A phenylalanine on a short helix of 7,8-dihydroneopterin aldolase, from Actinomycetes, sits in the middle of this binding site. On one side of it lie a tyrosine and a patch of charged residues, and on the other a proline-rich loop. The binder is a 65-residue helical minibinder. Every structure and every effect on binding described here comes from computation, not experiment.

Target sequence: MSDRSTEHDRITLTGLRAHGRHGVYDFERERGQDFVVDAVLELDLAPAARSDDVTDTVHYGELADRLVAVLTGEPVNLIETLADRLLAICLTDPRVLRATVTVHKPEAPVPHAFTDVAVTMTRTRPGAPPRTPGGGPAPTRQPPRPQPGSPTVGNGGAA

Starting binder: LNWKDYTSEEMLAMWIIFQQLHDSAALREELRKALGLTPAEFKAYWKALNDMFYDWLQEARRQRQ

In silico complex, binder last:
């Protein structure tokens, strides 16, 4: 059974590495370490595929720059805090319905054998339609034209 | 301070104590008083401890390779 109604197209940015000073120990703040980020942005990629126009998708180069700015920027204590901030950046473009971020800290100050320490966090855009549990084929519709004097394109922040 | 002067078991025990000291300014102040150090001397001592644990953790990480 092949039901794809709950899956979305996605952009995946994997292994984005930057040097940062996040952590609770003085040596982390003084010396820093490398952090690695994986980001998955779920959005409909069909418009960009039809238009061949970068303005119809998320520019992953600009996204990477903004994510790196967080990683190299003001220190925080927890990689959960980093992941939360990176998710907010991933969800800046309103076309992104859901984002998943993994923050890796492979040099974490753990005095045991391990390969990696990471946190993964997911955030769905407020007001995004829930994933449908399945149904008939979706109707094909042209987008509605914008109408003057009605700012009713709904999201939670506009209300 | 040099982590090479200690066994792995000693370093792990000291690491556990260091984490408790890191988490408590009151315990750090008690340690300062017990050692008879001025605040400036303790700041230098605390930095030396941080540097020793950093070096030790970096070596442990390399040996995982």
């Amino acid at each position: 059974m092949s039901d794809r109604s709950t899956e979305h197209d996605r952009i995946t940015l994997t292994g984005l590495r930057a040097h940062g000073r996040h952590g609770v120990y003085d040596f982390e703040r003084e010396r820093g370490q490398d952090f690695v980020v994986d980001a998955v942005l779920e959005l409909d990629l069909a418009p960009a595929a039809r238009s061949d126009d970068v303005t119809d998708t998320v520019h992953y180069g600009e996204l990477a720059d903004r994510l790196v700015a967080v990683l190299t920027g003001e220190p925080v204590n927890l990689i959960e805090t980093l992941a939360d901030r990176l998710l907010a950046i991933c969800l800046t473009d309103p076309r992104v319905l859901r984002a998943t971020v993994t923050v890796h800290k492979p040099e974490a100050p753990v005095p045991h054998a391990f390969t990696d320490v990471a946190v993964t966090m997911t955030r769905t855009r407020p007001g995004a339609p829930p994933r449908t549990p399945g149904g008939g084929p979706a109707p094909t519709r042209q987008p509605p034209r914008p109408q003057p004097g009605s700012p009713t394109v709904g999201n939670g922040g506009a209300a | 301070l040099n982590w090479k002067d200690y066994t792995s078991e000693e370093m792990l025990a000291m690491w556990i104590i260091f984490q408790q000291l890191h988490d408590s300014a009151a315990l750090r102040e008690e340690l300062r008083k017990a050692l008879g150090l001025t605040p400036a001397e303790f700041k230098a001592y605390w930095k030396a401890l941080n540097d020793m644990f950093y070096d030790w953790l970096q070596e442990a990480r390399r040996q995982r390779q």

The binder's first helix lies along target Val24 and Tyr25 and reaches across Phe27 to Pro109 and Pro111. Its third helix runs past target Asp26, Phe27, Glu30 and Arg31, then along the proline loop. Each variant is compared with the baseline, the best design up to that point.

Asn50Ile changes a third-helix residue that rests against target Asp26 and Phe27. The predicted call is a large loss of binding. The variant has no reliable modelled pose, so the reason is an inference: a branched, nonpolar side chain probably suits the space beside an aspartate less well than a small amide does.

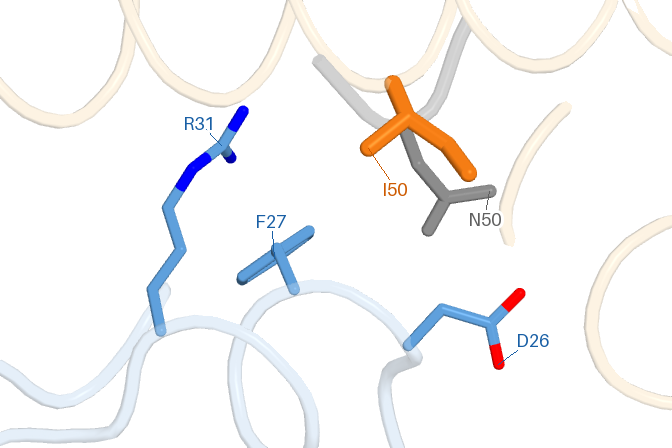
Asn50Ile near target Asp26, Phe27 and Arg31, with the old side chain gray, the new one orange and target residues blue. Here and below, any dashes link polar atoms that lie close in one sampled model; the discussion ignores those that don't recur across predictions.

Trp15Tyr alters the first-helix residue that spans target Tyr25, Phe27, Pro109 and Pro111. This variant is predicted to bind less tightly than the baseline, and its placement is uncertain. Tyrosine is still aromatic, but its single ring may be too small to bridge the target's aromatic pair and its prolines.

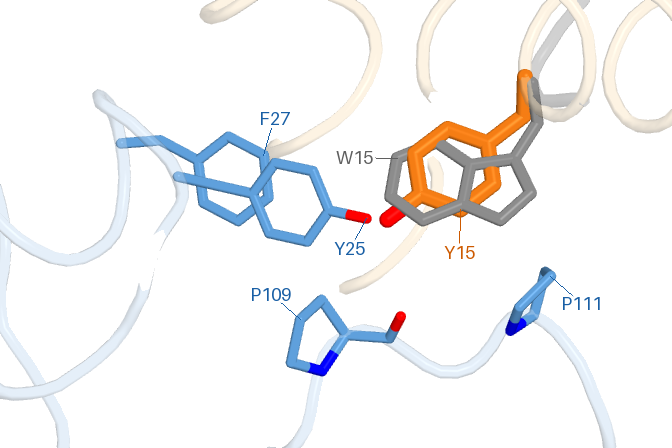
Trp15Tyr laid onto the baseline pose, with target Tyr25, Phe27, Pro109 and Pro111.

Leu12Ala trims a first-helix side chain that touches target Pro111. Set against the baseline, the variant is expected to bind about equally well. Ala12 makes no lasting contact with the target, which suggests that the leucine's contact is peripheral. The baseline keeps Leu12.

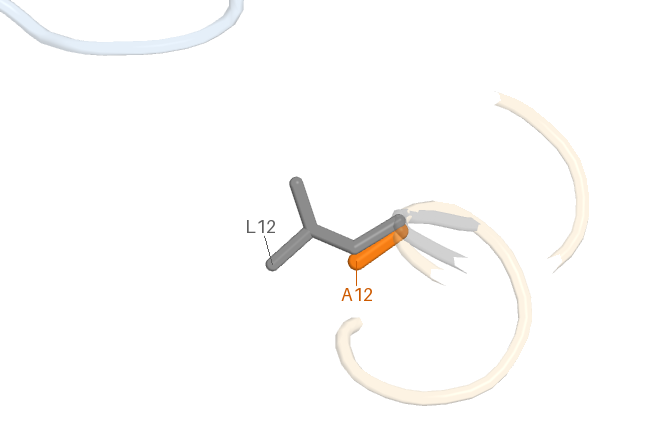
Leu12Ala, with the old binder laid onto the new pose and no target residue near enough to draw.

Leu12Ile and Trp15Ile together replace the leucine beside target Pro111 and the tryptophan that reaches from there to Tyr25. The prediction is reduced binding, with no dependable pose. The swaps cannot be separated here, although the earlier single changes make the missing tryptophan the likelier cause.

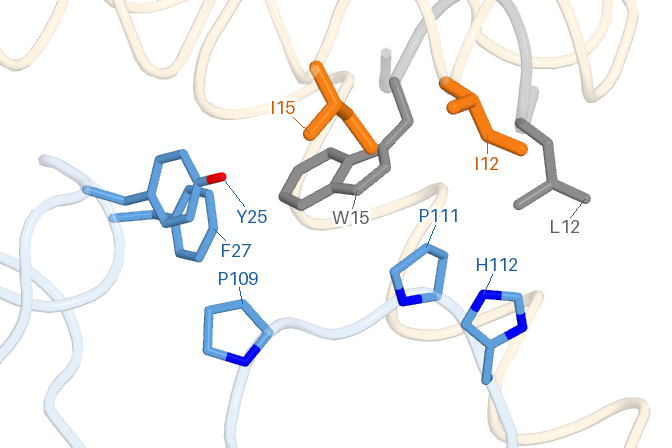
Leu12Ile and Trp15Ile with target Tyr25, Phe27, Pro109, Pro111 and His112.

Trp15Val puts a small branched side chain where the indole ring meets the target's aromatics and prolines. This variant is computed to bind less tightly than the baseline. Its contacts cannot be assigned with confidence, but hydrophobic character alone seems insufficient at a position that calls for reach and a broad face.

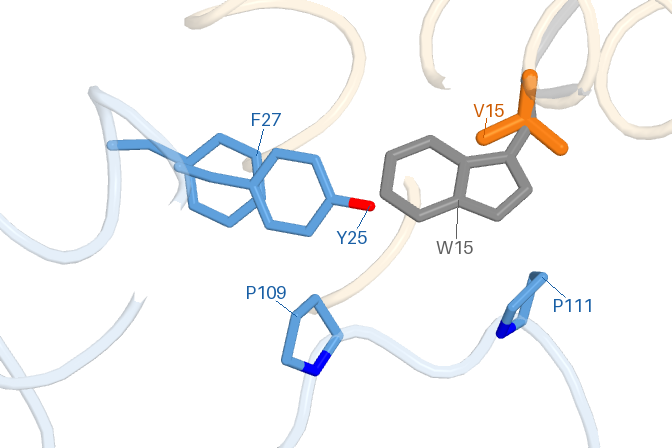
Trp15Val laid onto the baseline pose, with target Tyr25, Phe27, Pro109 and Pro111.

Leu57Phe enlarges a third-helix residue nestled against target Phe27, Pro109 and Pro111. Against the baseline, the variant is predicted to bind tighter. Phe57 keeps those partners and also reaches target Val110. Aromatic faces stack well against proline rings, so the gain plausibly comes from fuller coverage of the loop. Phe57 is carried forward.

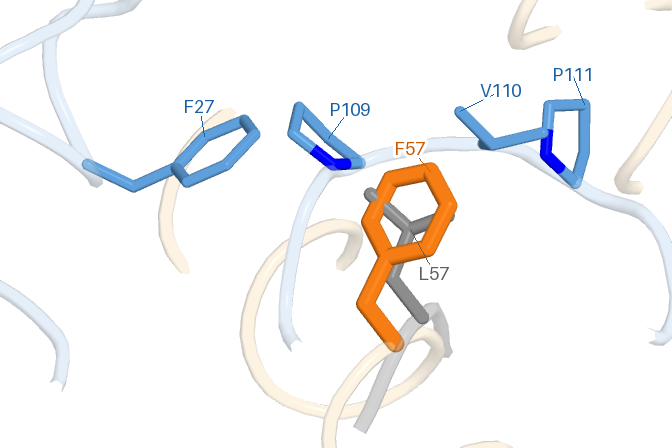
Leu57Phe with target Phe27, Pro109, Val110 and Pro111.

Trp56Arg changes the neighboring binder residue, which leans on target Pro111. The predicted call is sharply reduced binding. Arg56 finds no steady partner and the binder shifts, with its Gln19 now against target Tyr25 and its Asn50 hydrogen-bonded to the backbone of target Phe27. Those additions apparently cannot make up for trading the proline's aromatic cover for a flexible, charged chain.

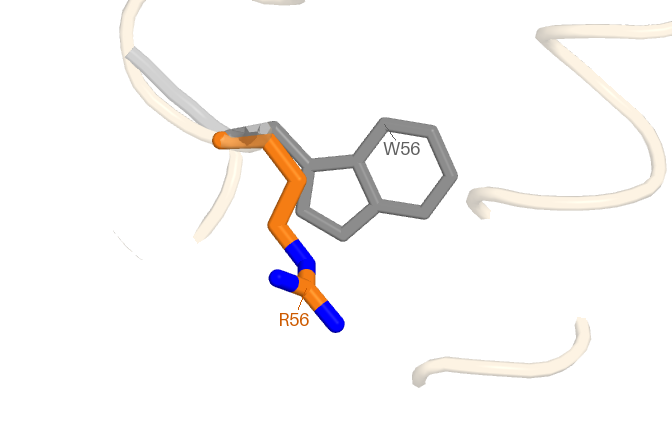
Trp56Arg, with the old binder laid onto the new pose and no target residue near enough to draw.

Trp15Ile and Asn50Trp shrink the binder residue spanning target Tyr25, Phe27 and the prolines, and enlarge the one beside target Asp26 and Phe27. This variant is modelled as binding far less tightly than the baseline, and it has no trustworthy pose. A gap at one position and crowding at the other are both plausible, but neither can be singled out.

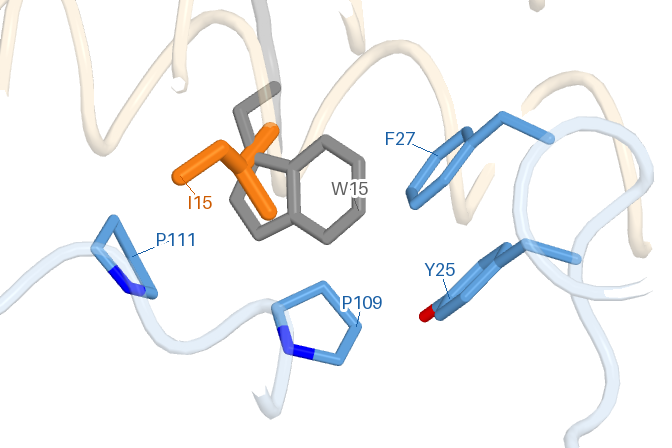
Trp15Ile from the paired variant, laid onto the baseline pose with target Tyr25, Phe27, Pro109 and Pro111.

Trp15Ile alone replaces the same bridging tryptophan while leaving binder Asn50 in place. Compared with the baseline, predicted binding is much weaker. Ile15 only grazes target Tyr25, and the pose moves: binder His22 trades its backbone hydrogen bond from target Val24 to Asp26, and binder Asn50 no longer rests on Asp26. The tryptophan thus appears to position the binder as well as bury surface.

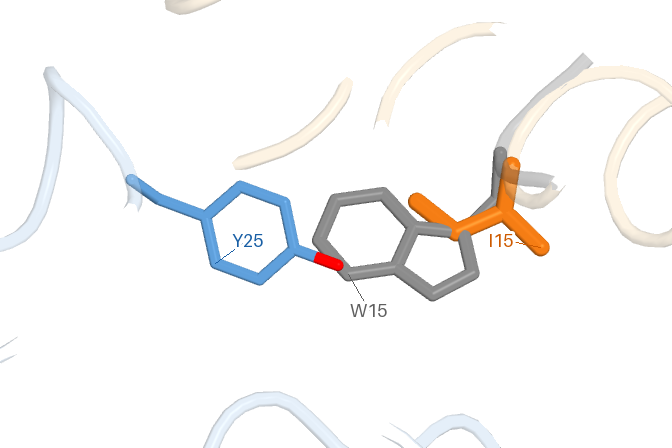
Trp15Ile beside target Tyr25, with the old binder laid onto the new pose.

His22Asn changes a first-helix residue that hydrogen-bonds to the backbone of target Val24 and lies against Val24 and Tyr25. The prediction is enhanced binding. Asn22 keeps the hydrogen bond and the Tyr25 contact but gives up the packing on Val24, while binder Asn50 gains a hydrogen bond to the backbone of target Phe27. The smaller amide may let both helices settle more favorably. Asn22 joins the baseline.

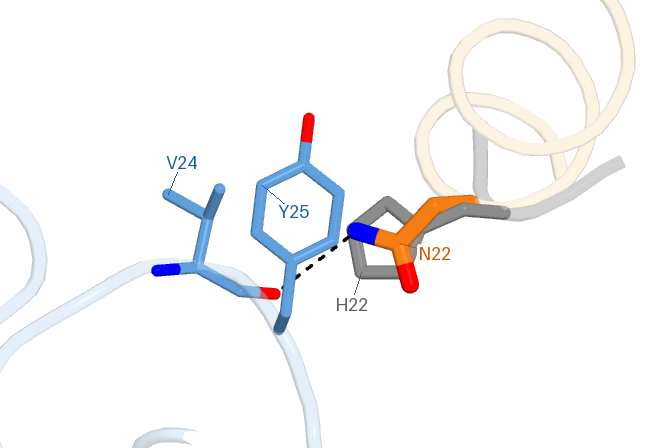
His22Asn with target Val24 and Tyr25.

Ala60Leu and Arg64Thr come together near the end of the third helix. Ala60 has no regular target partner, while Arg64 in this baseline hydrogen-bonds to the backbone of target Pro106 and Phe114 and rests on Phe114. The variant is predicted to bind more tightly than the baseline. Leu60 meets target Pro111 and Thr64 meets Ala113, while the arginine's hydrogen bonds disappear, as does a salt bridge from binder Arg61 to target Glu107. Added nonpolar packing may outweigh those polar links, though neither swap is tested alone. Both are carried forward.

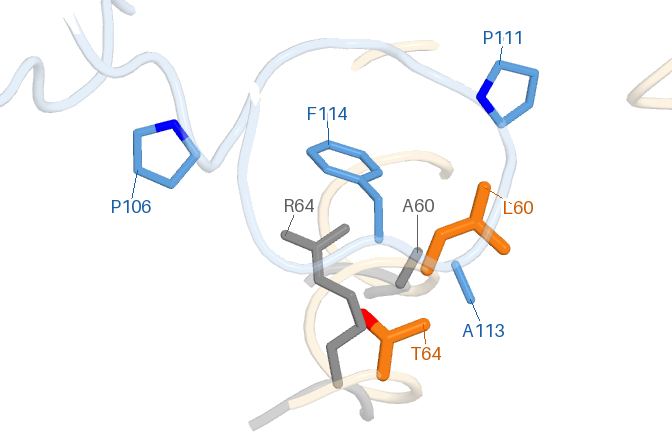
Ala60Leu and Arg64Thr with target Pro106, Pro111, Ala113 and Phe114.

Phe57Tyr adds a hydroxyl to the binder ring that covers target Phe27, Pro109, Val110 and Pro111. Against the baseline, the variant is expected to bind more weakly. Tyr57 retains those contacts and adds a hydrogen bond to the Pro109 backbone, but binder Asn50 loses its packing on Phe27 and binder Leu60 leaves Pro111. Making room for the hydroxyl probably costs more than the new bond returns.

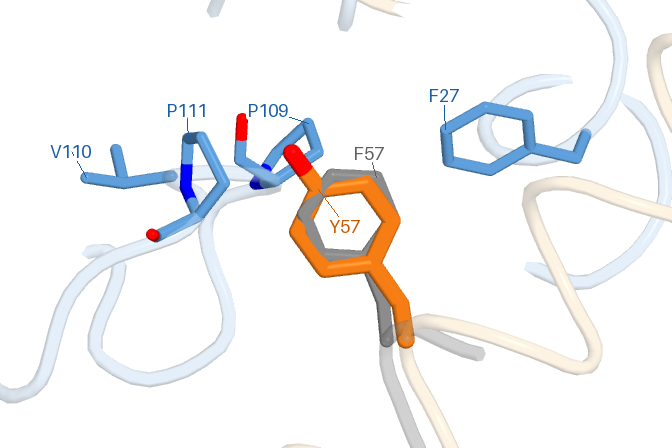
Phe57Tyr with target Phe27, Pro109, Val110 and Pro111.

Asn50Gln lengthens a binder side chain that now both touches target Asp26 and Phe27 and hydrogen-bonds to their backbone. The predicted call is a steep drop in binding. Gln50 still touches both and bonds to Asp26, but the backbone bonds are gone, and binder Trp46 loses its own bond to Asp26. Together with the isoleucine result, this suggests that the site needs an amide of asparagine's exact length.

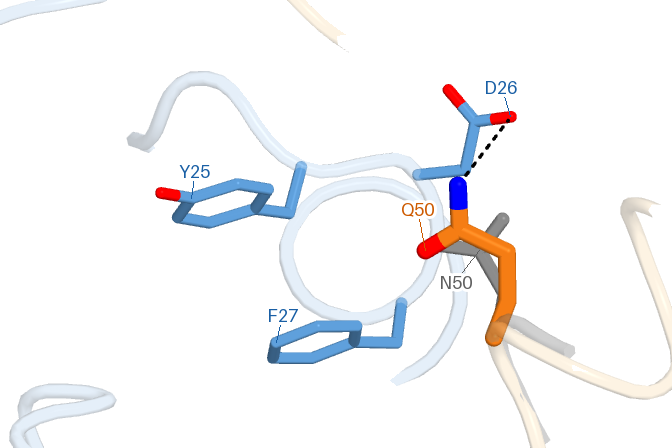
Asn50Gln with target Tyr25, Asp26 and Phe27.

Lys47Tyr replaces the third-helix lysine that forms a salt bridge with target Glu30. This variant is computed to bind less tightly than the baseline. Tyr47 has no persistent contact, and binder Asn50 loses both its packing and its backbone bond at target Asp26. The positive charge likely matters here, especially with binder Asp51 also close to the negative Glu30.

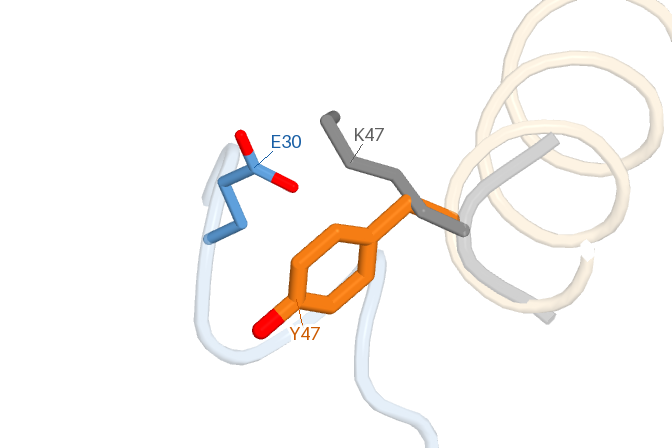
Lys47Tyr with target Glu30.

Tyr54Ser shortens a third-helix residue whose ring lies against target Phe27 and Arg31. Relative to the baseline, modelled binding is weaker. Ser54 still touches both and hydrogen-bonds to Arg31, and binder Asp55 gains a salt bridge to that arginine, but binder Asn50 loses its bond to the target Asp26 backbone. The new polar contacts seem a poor substitute for the ring's broad surface.

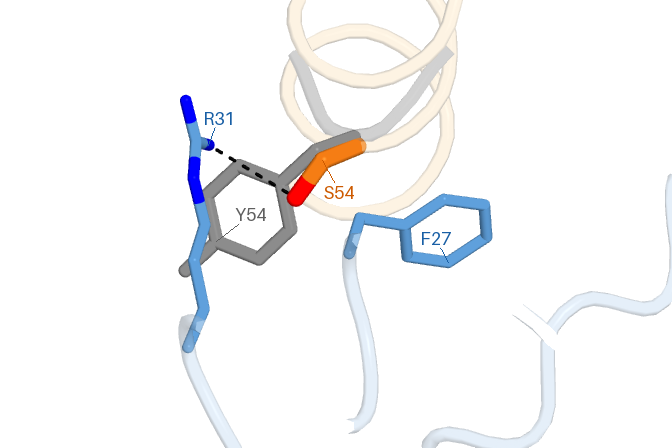
Tyr54Ser with target Phe27 and Arg31.

Trp46Arg changes the third-helix tryptophan that hydrogen-bonds to target Asp26. The prediction is greatly reduced binding. Despite its complementary charge, Arg46 does not settle on the aspartate or any other target residue. Binder Asn22 and Asn50 lose their backbone bonds to target Val24 and Asp26 respectively, although Asn50 gains a bond to target Glu30. The rigid indole may hold this polar network in place as a flexible arginine cannot.

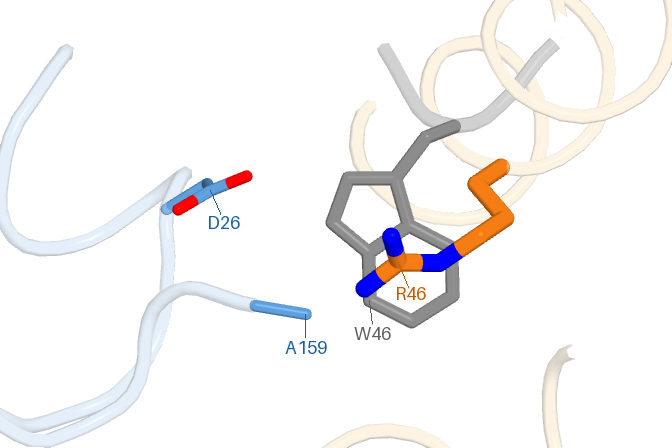
Trp46Arg with target Asp26 and Ala159.

Tyr54Gln puts a flexible amide in place of the binder ring on target Phe27 and Arg31. This variant is predicted to bind far less tightly than the baseline. Gln54 touches both residues and hydrogen-bonds to Arg31, so the lost aromatic face is again the likely cost. The contacts do not explain why glutamine fares worse than serine.

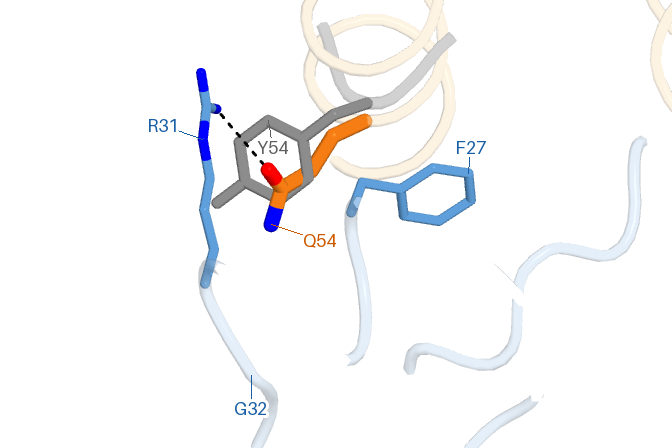
Tyr54Gln with target Phe27, Arg31 and Gly32.

Tyr54Asp brings a negative charge to the same spot against target Phe27 and Arg31. Versus the baseline, the variant is expected to bind much more weakly. No reliable pose emerges to show whether it pairs with the arginine. Aspartate lacks the ring and would presumably be costly to bury beside a phenylalanine.

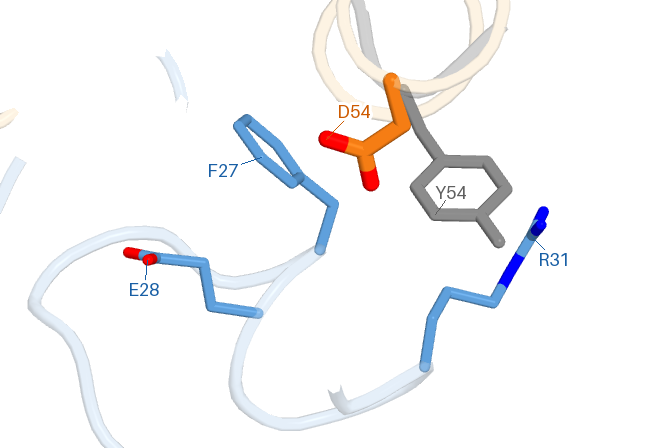
Tyr54Asp laid onto the baseline pose, with target Phe27, Glu28 and Arg31.

Arg61Lys changes a third-helix residue that only brushes target Pro106, Glu107 and Ala108 in this baseline. The predicted call is essentially no change in binding. Lys61 lies against Glu107 and forms a salt bridge with it, but a pairing at the rim may gain little in competition with water. The baseline keeps Arg61.

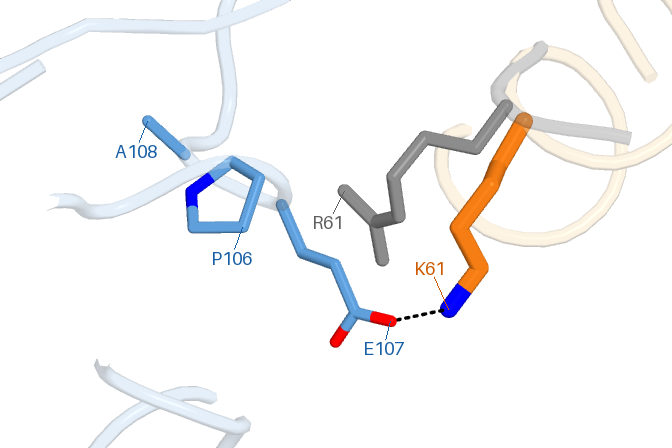
Arg61Lys with target Pro106, Glu107 and Ala108.

The best design overall carries His22Asn, Leu57Phe, Ala60Leu and Arg64Thr. It is predicted to bind far better than the starting binder, and its interface is modelled with confidence.

Final binder: LNWKDYTSEEMLAMWIIFQQLNDSAALREELRKALGLTPAEFKAYWKALNDMFYDWFQELRRQTQ

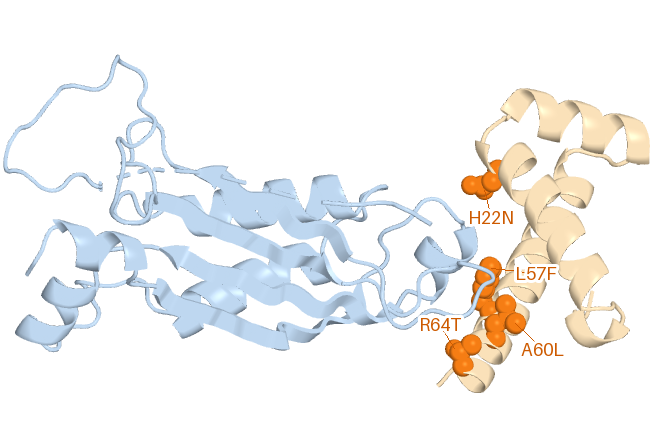
The whole final complex, with the target pale blue, the binder pale orange and the side chains that differ from the start shown as orange spheres.

The predictions favor broad aromatic cover over target Tyr25, Phe27 and the proline loop. On the binder, that means Trp15 bridging the aromatics and prolines, Tyr54 against Phe27 and Arg31, Trp56 on Pro111, and phenylalanine at 57 in preference to leucine or tyrosine. Binder Leu60 and Thr64, favored as a pair, extend the packing along the loop.

Along target Val24 to Glu30, the predictions favor closely fitted polar groups: short amides at binder positions 22 and 50 to bond to the target backbone, Trp46 to bond to Asp26, and Lys47 opposite Glu30. Binder positions 12 and 61 appear more forgiving, while Phe18, Gln19 and Asp51 contact the target but remain untested. The swaps to avoid are those that shrink Trp15, replace Asn50 with something longer or nonpolar, or trade the rings at 46, 54 and 56 for polar or charged side chains, even where a new hydrogen bond or salt bridge looks within reach.